The target is the isomerase BH0283.

Target sequence: MIIEFTTLAGTLTAKKVLLDAKTAGGTSNNIENGEAQESYFIELNFPAAPSNEFNSGEVSFISNALGGASIIDIRRTTVTDDLLVVLPSAKDVVDLQPKFDAIQKCPGSRGVIVTGIAPPESEYDFYSRFFCPKLLLDEDQVCGSAHCGLAPFWCKKLGKSDVFAYAASPRGGAVGMHLDEQNQRVLLPGKAVTVMEGTVLV

Starting binder sequence: GKLKEYSFTIFRFDNGPDPFGDSELVFLVIKPVDDDDDEEIVSAARKERADGDSSTVRITVTLNGREVTFVLN

Predicted starting complex, target first:
Amino acid sequence: MIIEFTTLAGTLTAKKVLLDAKTAGGTSNNIENGEAQESYFIELNFPAAPSNEFNSGEVSFISNALGGASIIDIRRTTVTDDLLVVLPSAKDVVDLQPKFDAIQKCPGSRGVIVTGIAPPESEYDFYSRFFCPKLLLDEDQVCGSAHCGLAPFWCKKLGKSDVFAYAASPRGGAVGMHLDEQNQRVLLPGKAVTVMEGTVLV
Amino acid sequence: GKLKEYSFTIFRFDNGPDPFGDSELVFLVIKPVDDDDDEEIVSAARKERADGDSSTVRITVTLNGREVTFVLN
């Protein structure tokens, strides 16, 4: 079963993925441990949106918008035109103090992705947060489309095609992803839970 | 017209990535049960935060020439 959505970033697809505990490596835990047949993975397929270096003439303003955060790289994503701001560490991402009024005035058409490398002992490769006050969404809890930009950046930086991230919003969420560089797609497994099912006669 | 049977599934993403970053979004997939039609209808609905007093979600689609509304609480 394949489901298609048209988005501003292009076509997004979702595909049900068979759970195989051996192949999936014990997969997930979890919606409530005992409910495996009602849980399944859906593969989300986003367009890759590589980023380009951004003129650093506005670093002080962007730093201040993030509560004085120390910035080590600033880029702009293609397609969605987000700022991608790299901090020295995952801890800096967790601890940043966003000033949404100032973030709204940052360059770019959509939002500000903030990211930082995870510690060596972490199960995650990097952390991220996404702020989009221009679209009246101060912080997105786990933004799938932000990974259109994050995956090309981090996969190149880390020299691998599979990376594991933590979205460090107040809710939080783990995000695995695969960069299909040949086709310029970012593949993200999402866990789905059936809420209702049945038949109707109409 | 003749009545048609449709099978449906409504699902949400669970605390992981979803296409819109909003766990309040649910998805409806419907297809006819009969063997000569593999057409699927896909729809999505968002729980309205401004609704204030309810977490009710409504998804309306057209099936067999009739509007059908699914209501989730």
């Amino acid at each position: 079963m394949i489901i298609e959505f048209t988005t501003l970033a292009g076509t997004l697809t979702a595909k049900k993925v068979l759970l195989d505990a051996k192949t999936a490596g014990g997969t997930s835990n979890n919606i409530e441990n005992g409910e495996a047949q009602e849980s399944y993975f859906i593969e989300l397929n986003f367009p890759a949106a590589p980023s380009n270096e951004f003129n650093s003439g506005e670093v002080s303003f962007i730093s201040n918008a993030l509560g004085g955060a120390s910035i080590i790289d600033i880029r702009r994503t293609t397609v969605t035109d987000d700022l991608l701001v790299v901090l020295p560490s995952a801890k800096d991402v967790v601890d940043l103090q966003p000033k949404f009024d100032a973030i709204q005035k940052c360059p770019g058409s959509r939002g500000v992705i903030v990211t930082g490398i995870a510690p060596p002992e972490s199960e995650y490769d990097f952390y991220s947060r996404f702020f989009c006050p221009k679209l009246l969404l101060d912080e997105d809890q786990v933004c799938g489309s932000a990974h259109c930009g994050l995956a090309p950046f981090w996969c190149k930086k880390l020299g691998k095609s599979d990376v594991f991230a933590y979205a460090a919003s107040p809710r939080g969420g783990a995000v695995g992803m695969h960069l299909d560089e040949q086709n310029q797609r970012v593949l993200l497994p999402g866990k789905a839970v059936t809420v209702m099912e049945g038949t109707v006669l109409v | 017209g003749k009545l048609k049977e449709y099978s449906f599934t409504i699902f949400r993403f669970d605390n992981g990535p979803d296409p819109f970053g909003d766990s309040e979004l649910v998805f409806l997939v419907i297809k006819p049960v009969d063997d000569d039609d593999d057409e699927e209808i896909v729809s999505a609905a968002r729980k309205e935060r401004a609704d204030g007093d309810s977490s009710t979600v409504r998804i309306t689609v057209t099936l067999n020439g009739r509007e059908v509304t699914f209501v989730l609480n």

All structures here are computed models, so every effect on binding is a prediction rather than a measurement.

## Mutant 1: K2A

K2A is predicted to be neutral relative to the starting design, which remains the reference. In this loop near the binder's N-terminus, lysine and alanine alike only graze target V202, so shortening the side chain gives up little.

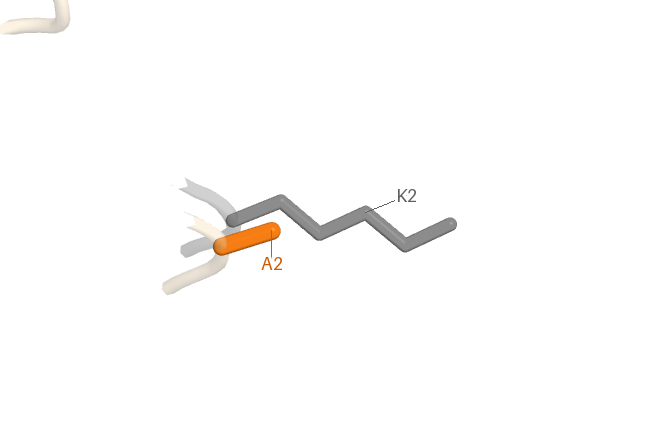
Binder substitution K2A, with the old side chain in gray and the new in orange; target residues, blue in the close-ups, are too distant to appear here. In every panel, a dashed line is a polar contact in that particular model; the text counts only contacts that most of the models share.

## Mutant 2: K4R, R12Q, D14Y

Together, K4R, R12Q and D14Y are expected to neither help nor hurt, and are not retained. Binder positions 4, 12 and 14, in and just after the first strand, keep their backbone hydrogen bonds to target V202, V193 and K191, respectively. Q12 loses the arginine's contact with target V195. Backbone pairing does not require a particular side chain, which may explain the tolerance.

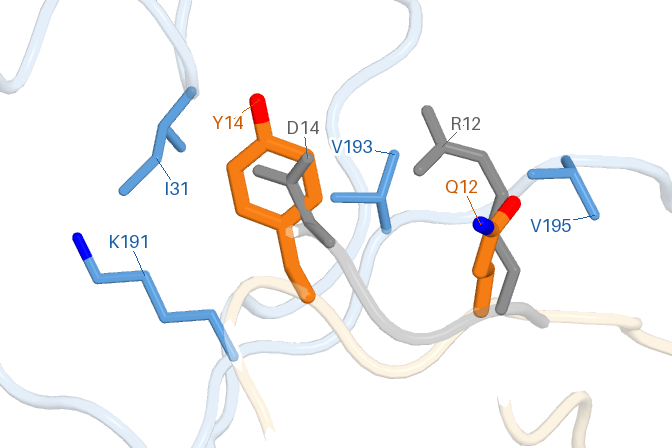
Binder substitutions D14Y and R12Q, with target I31, K191, V193 and V195.

## Mutant 3: R12E

R12E performs on a par with the reference in silico and is set aside. Like arginine, the glutamate bonds to target V193 through its backbone and rests against V195. Elsewhere, binder P17 reaches target V142 and binder V42 reaches target F5, without apparent benefit. Charge seems to matter little at position 12.

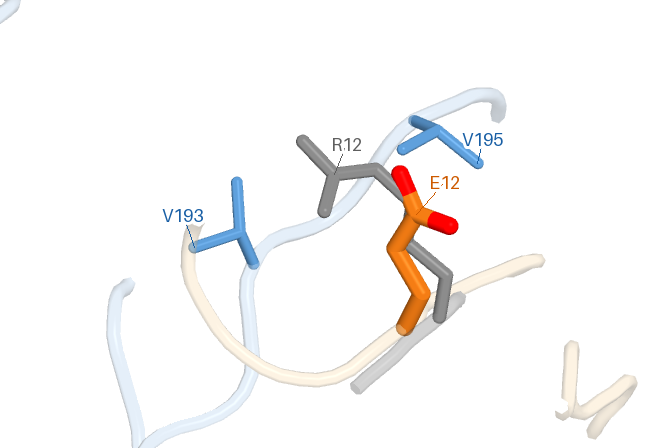
Binder substitution R12E, with target V193 and V195.

## Mutant 4: E5P

By the model, E5P leaves the binder about as likely to bind, and the reference stands. In the first strand, the glutamate lies against target T199 and L201, whereas proline keeps only L201. Binder Y6 gains contact with target V202, and binder P19 a backbone hydrogen bond to target S145. Proline often disrupts strands, but the pairing here runs through binder residues 4 and 6, which may leave room for it.

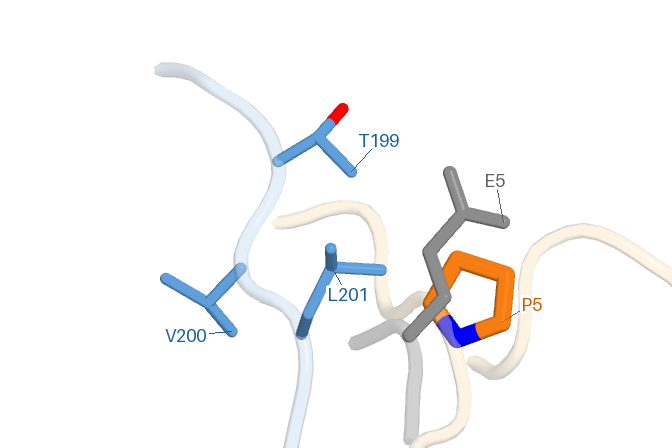
Binder substitution E5P, with target T199, V200 and L201.

## Mutant 5: Y6G, V42E, L72R

The combination of Y6G, V42E and L72R is predicted to be deleterious and is discarded. The model can no longer place the binder reliably on the target. In the reference, binder Y6 pairs through its backbone with target V200, binder V42 in the third strand brushes target I3, and binder L72 in the fifth strand contacts target M196. Glycine may destabilize the first strand, and the new charges may be ill suited to nonpolar neighbors, but no single cause can be assigned.

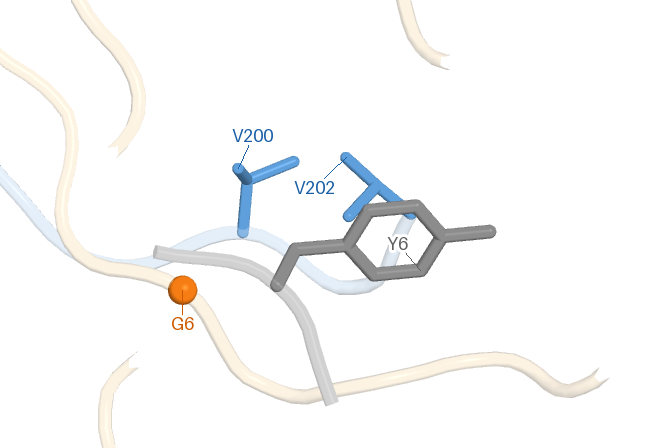
Binder substitution Y6G, with target V200 and V202.

## Mutant 6: L3K, D14N, L72F

A mutant carrying L3K, D14N and L72F is comparable to the reference by the score and is not adopted. Binder K3 adds target L201 to the leucine's contact with V202. N14 keeps its backbone bond to target K191 but no longer nestles against K191 and V193. F72 preserves the nonpolar contact with target M196. These modest gains and losses may cancel, or each may matter little.

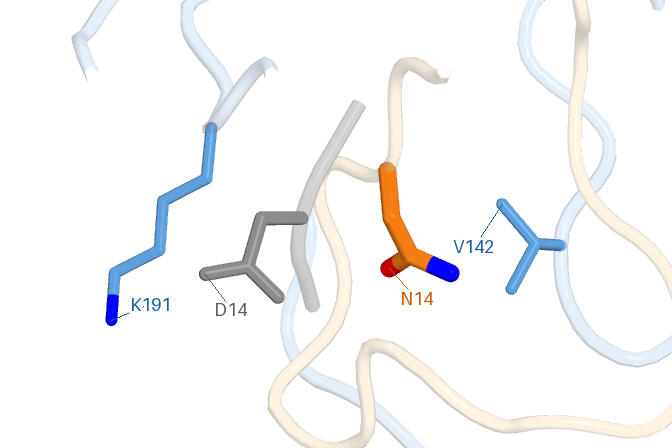
Binder substitution D14N, with target V142 and K191.

## Mutant 7: P17L

P17L is expected to help and becomes the reference. In the loop following the binder's first strand, proline contacts target L188, while leucine extends to V142 and G144 as well. Backbone atoms also form new hydrogen bonds, linking binder N15 to target A174 and binder P19 to target S145. The longer nonpolar side chain probably fills this hydrophobic site better, and removing the proline ring may let the loop settle.

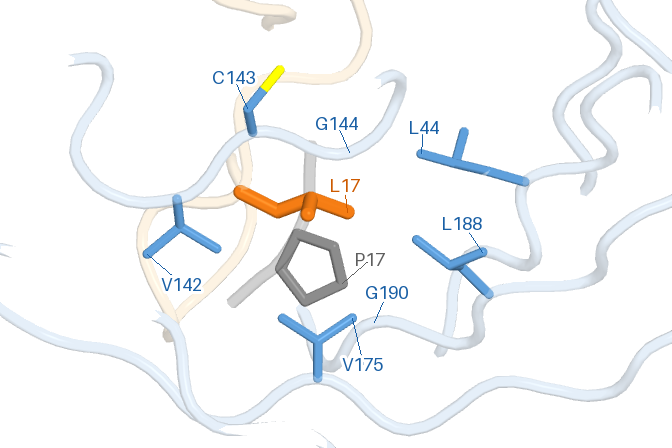
Binder substitution P17L, with target residues including V142, G144, V175 and L188.

## Mutant 8: L3P

L3P has no clear predicted effect, so the reference is unchanged. This binder loop position trades target V202 for L201, while binder Y6 picks up V202. Farther away, binder F27 gains target A14 and binder P19 loses target F46. The exchange of similar nonpolar contacts is consistent with a permissive position.

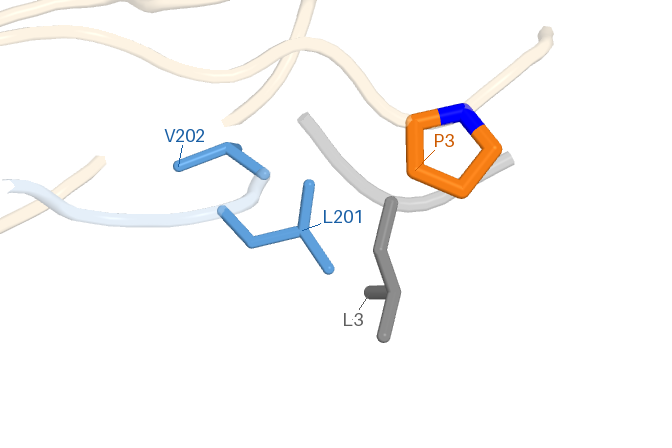
Binder substitution L3P, with target L201 and V202.

## Mutant 9: S7T

In silico, S7T neither outperforms nor underperforms the reference, and it is not kept. The serine in the binder's first strand only skims target G198 and T199, whereas threonine sits firmly against T199. Threonine suits strands, but its extra methyl group apparently adds too little to matter.

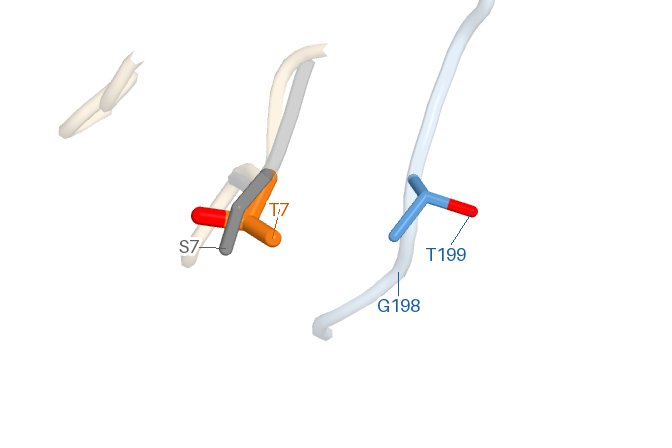
Binder substitution S7T, with target G198 and T199.

## Mutant 10: G21W

G21W makes the binder less likely to bind, by the model, and is rejected. The loop glycine lies in light contact with target L137, D140, C143 and S145. Tryptophan instead leans on target V142, and the binder shifts. Binder L17 loses target V142 and G144, and binder D18 loses its backbone bond to V142. The bulky ring probably cannot fit where glycine sits, and so displaces the surrounding loop.

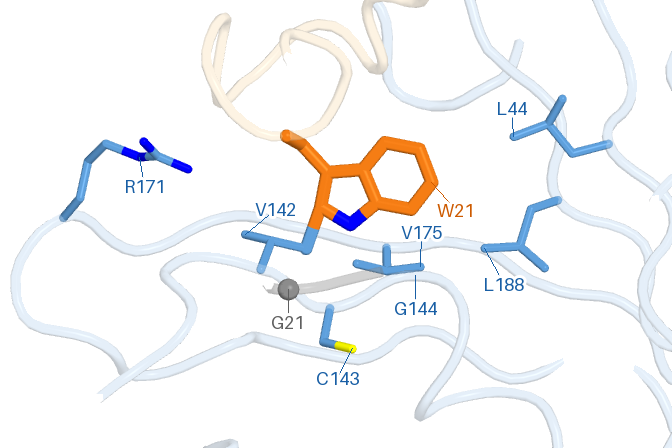
Binder substitution G21W, with target residues including V142, C143, G144 and R171.

## Mutant 11: F11A

F11A outperforms the reference in silico and replaces it. The phenylalanine in the binder's first strand presses against target Y40, I42 and A192, while alanine makes only glancing contact with Y40 and A192 through V195. Binder V29 now reaches target Y40, and binder N15 reaches target V142. The contacts do not fully explain the gain, though the ring may have crowded the interface and kept its neighbors from seating.

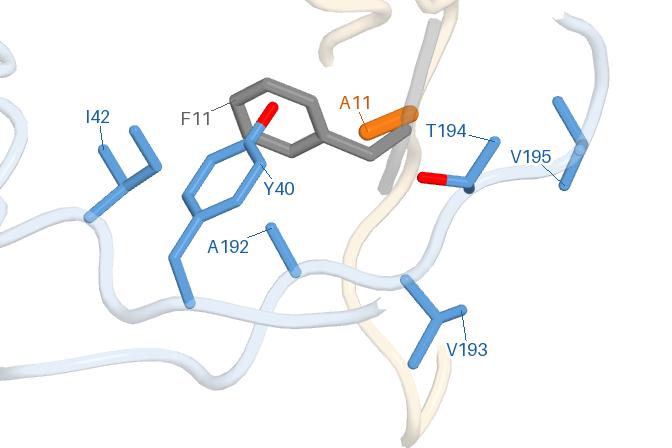
Binder substitution F11A, with target Y40, I42 and A192 through V195.

## Mutant 12: T9K, R46E

The pair T9K and R46E is superior by the score, and both substitutions are carried forward. In the binder's first strand, K9 retains the threonine's contact with target T194 and adds a salt bridge to target E38. In the third strand, R46 has no persistent partner, whereas E46 lies against target T7 and L8 and hydrogen-bonds to the L8 backbone. The binder loop also adjusts: L17 gains target V175, P19 gains target T7, and G16 takes over from N15 in bonding to target R171, while N15 and D18 lose contact with target V142 and D140, respectively. Both new side chains find suitable polar partners, so either or both could be responsible.

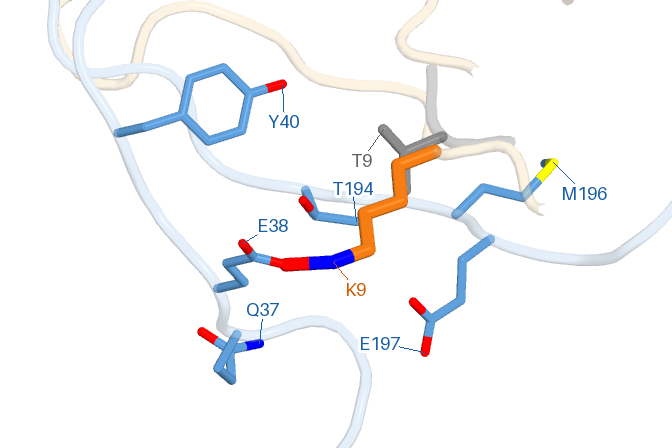
Binder substitution T9K, with target residues including E38, Y40 and T194.

## Mutant 13: R12E, V42F, R58D

Introducing R12E, V42F and R58D together is predicted to be beneficial, and all three enter the reference. Binder V42 contacts only target I3, but F42 spreads across target M1, I3, A14, K15, K16 and I42. An aromatic ring suits this patch of nonpolar side chains and lysine stems. Binder E12 keeps the arginine's contacts, and position 58, in the fourth strand, has no lasting target partner before or after. Since R12E alone was neutral in an earlier background, V42F is the likeliest contributor, although it is not tested separately.

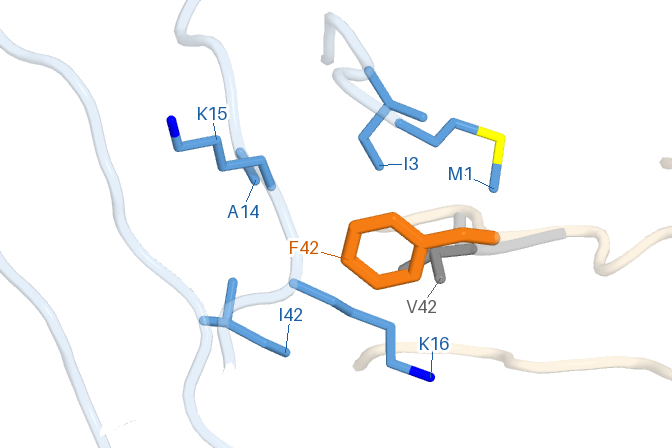
Binder substitution V42F, with target M1, I3, A14, K15, K16 and I42.

## Mutant 14: K31R, S43V, T62E

With K31R, S43V and T62E, the binder underperforms in silico, and the reference is kept. In the second strand, R31 brings positive charge close to target K16, where the original lysine has no consistent contact. Binder position 43 still only grazes target I3, and position 62 stays out of steady contact. Despite some gains elsewhere, binder I10, L17 and P19 lose side-chain contact with target V195, V175 and T7, respectively. Charge repulsion is a plausible cause, but the three substitutions cannot be separated.

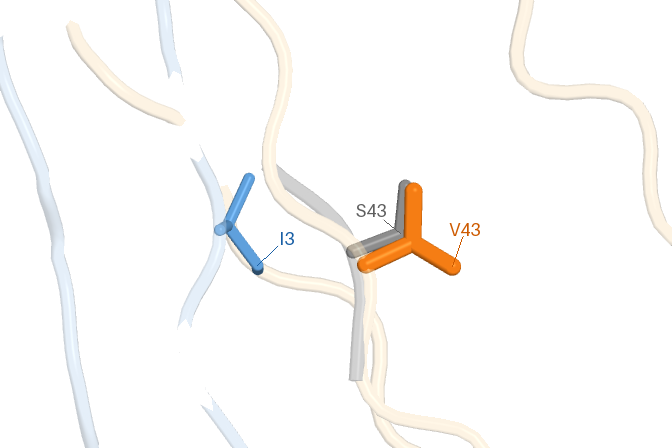
Binder substitution S43V, with target I3.

## Mutant 15: E5R

E5R is predicted to be neutral and is not retained. In this reference, binder E5 only brushes target T199, V200 and L201, while arginine lies more closely along T199 and L201. As with proline earlier, the side chain at position 5 appears to matter little.

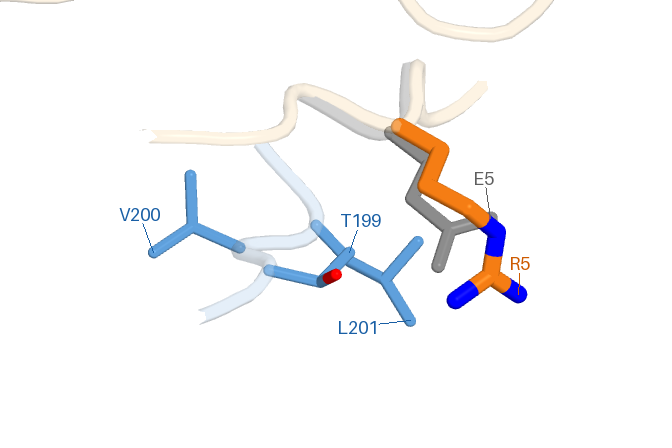
Binder substitution E5R, with target T199, V200 and L201.

## Final design and target preferences

The best design is mutant 13, which carries T9K, F11A, R12E, P17L, V42F, R46E and R58D. It is far superior to the starting design by the score, and its interface is modeled with confidence.

Final binder sequence: GKLKEYSFKIAEFDNGLDPFGDSELVFLVIKPVDDDDDEEIFSAAEKERADGDSSTVDITVTLNGREVTFVLN

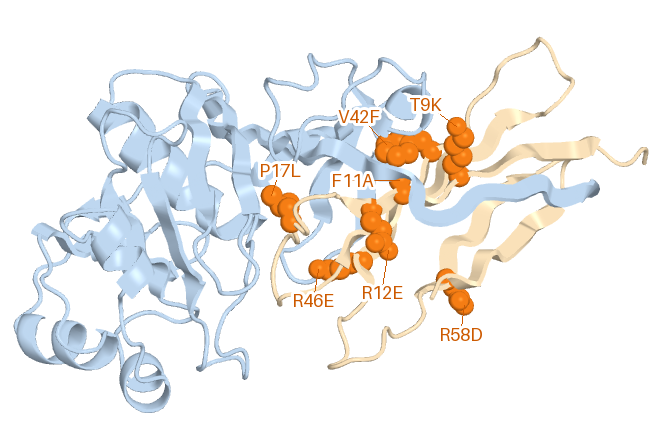
The final complex, with the target in pale blue, the binder in pale orange and side chains that differ from the start as orange spheres.

The predictions favor a binder that pairs with the target's C-terminal strand, from K191 to V202, through the backbone of binder residues 4, 6, 8, 10, 12 and 14. Nonpolar side chains at binder F8, I10 and F13 accompany this pairing, and L3, L63 and V68 surround target V202. Binder positions 2, 3, 4, 5, 7, 12 and 14 tolerate the replacements tried, while position 11 does better with alanine than phenylalanine.

In the following binder loop, the models favor leucine at 17, against target V142, G144 and V175, and glycine over tryptophan at 21. Between them, P19 and F20, which are never varied, cover nonpolar target residues including L12, F46, F130 and L135.

Evidence from combined substitutions supports an aromatic residue at binder position 42, a hydrogen-bond acceptor at 46 for the target L8 backbone, and lysine at 9 near target E38, although that salt bridge is not evident in the final model. The predictions argue against bulk at binder positions 11 and 21 and, less certainly, against positive charge close to target K16. They also disfavor combining glycine at binder position 6 with charges at 42 and 72.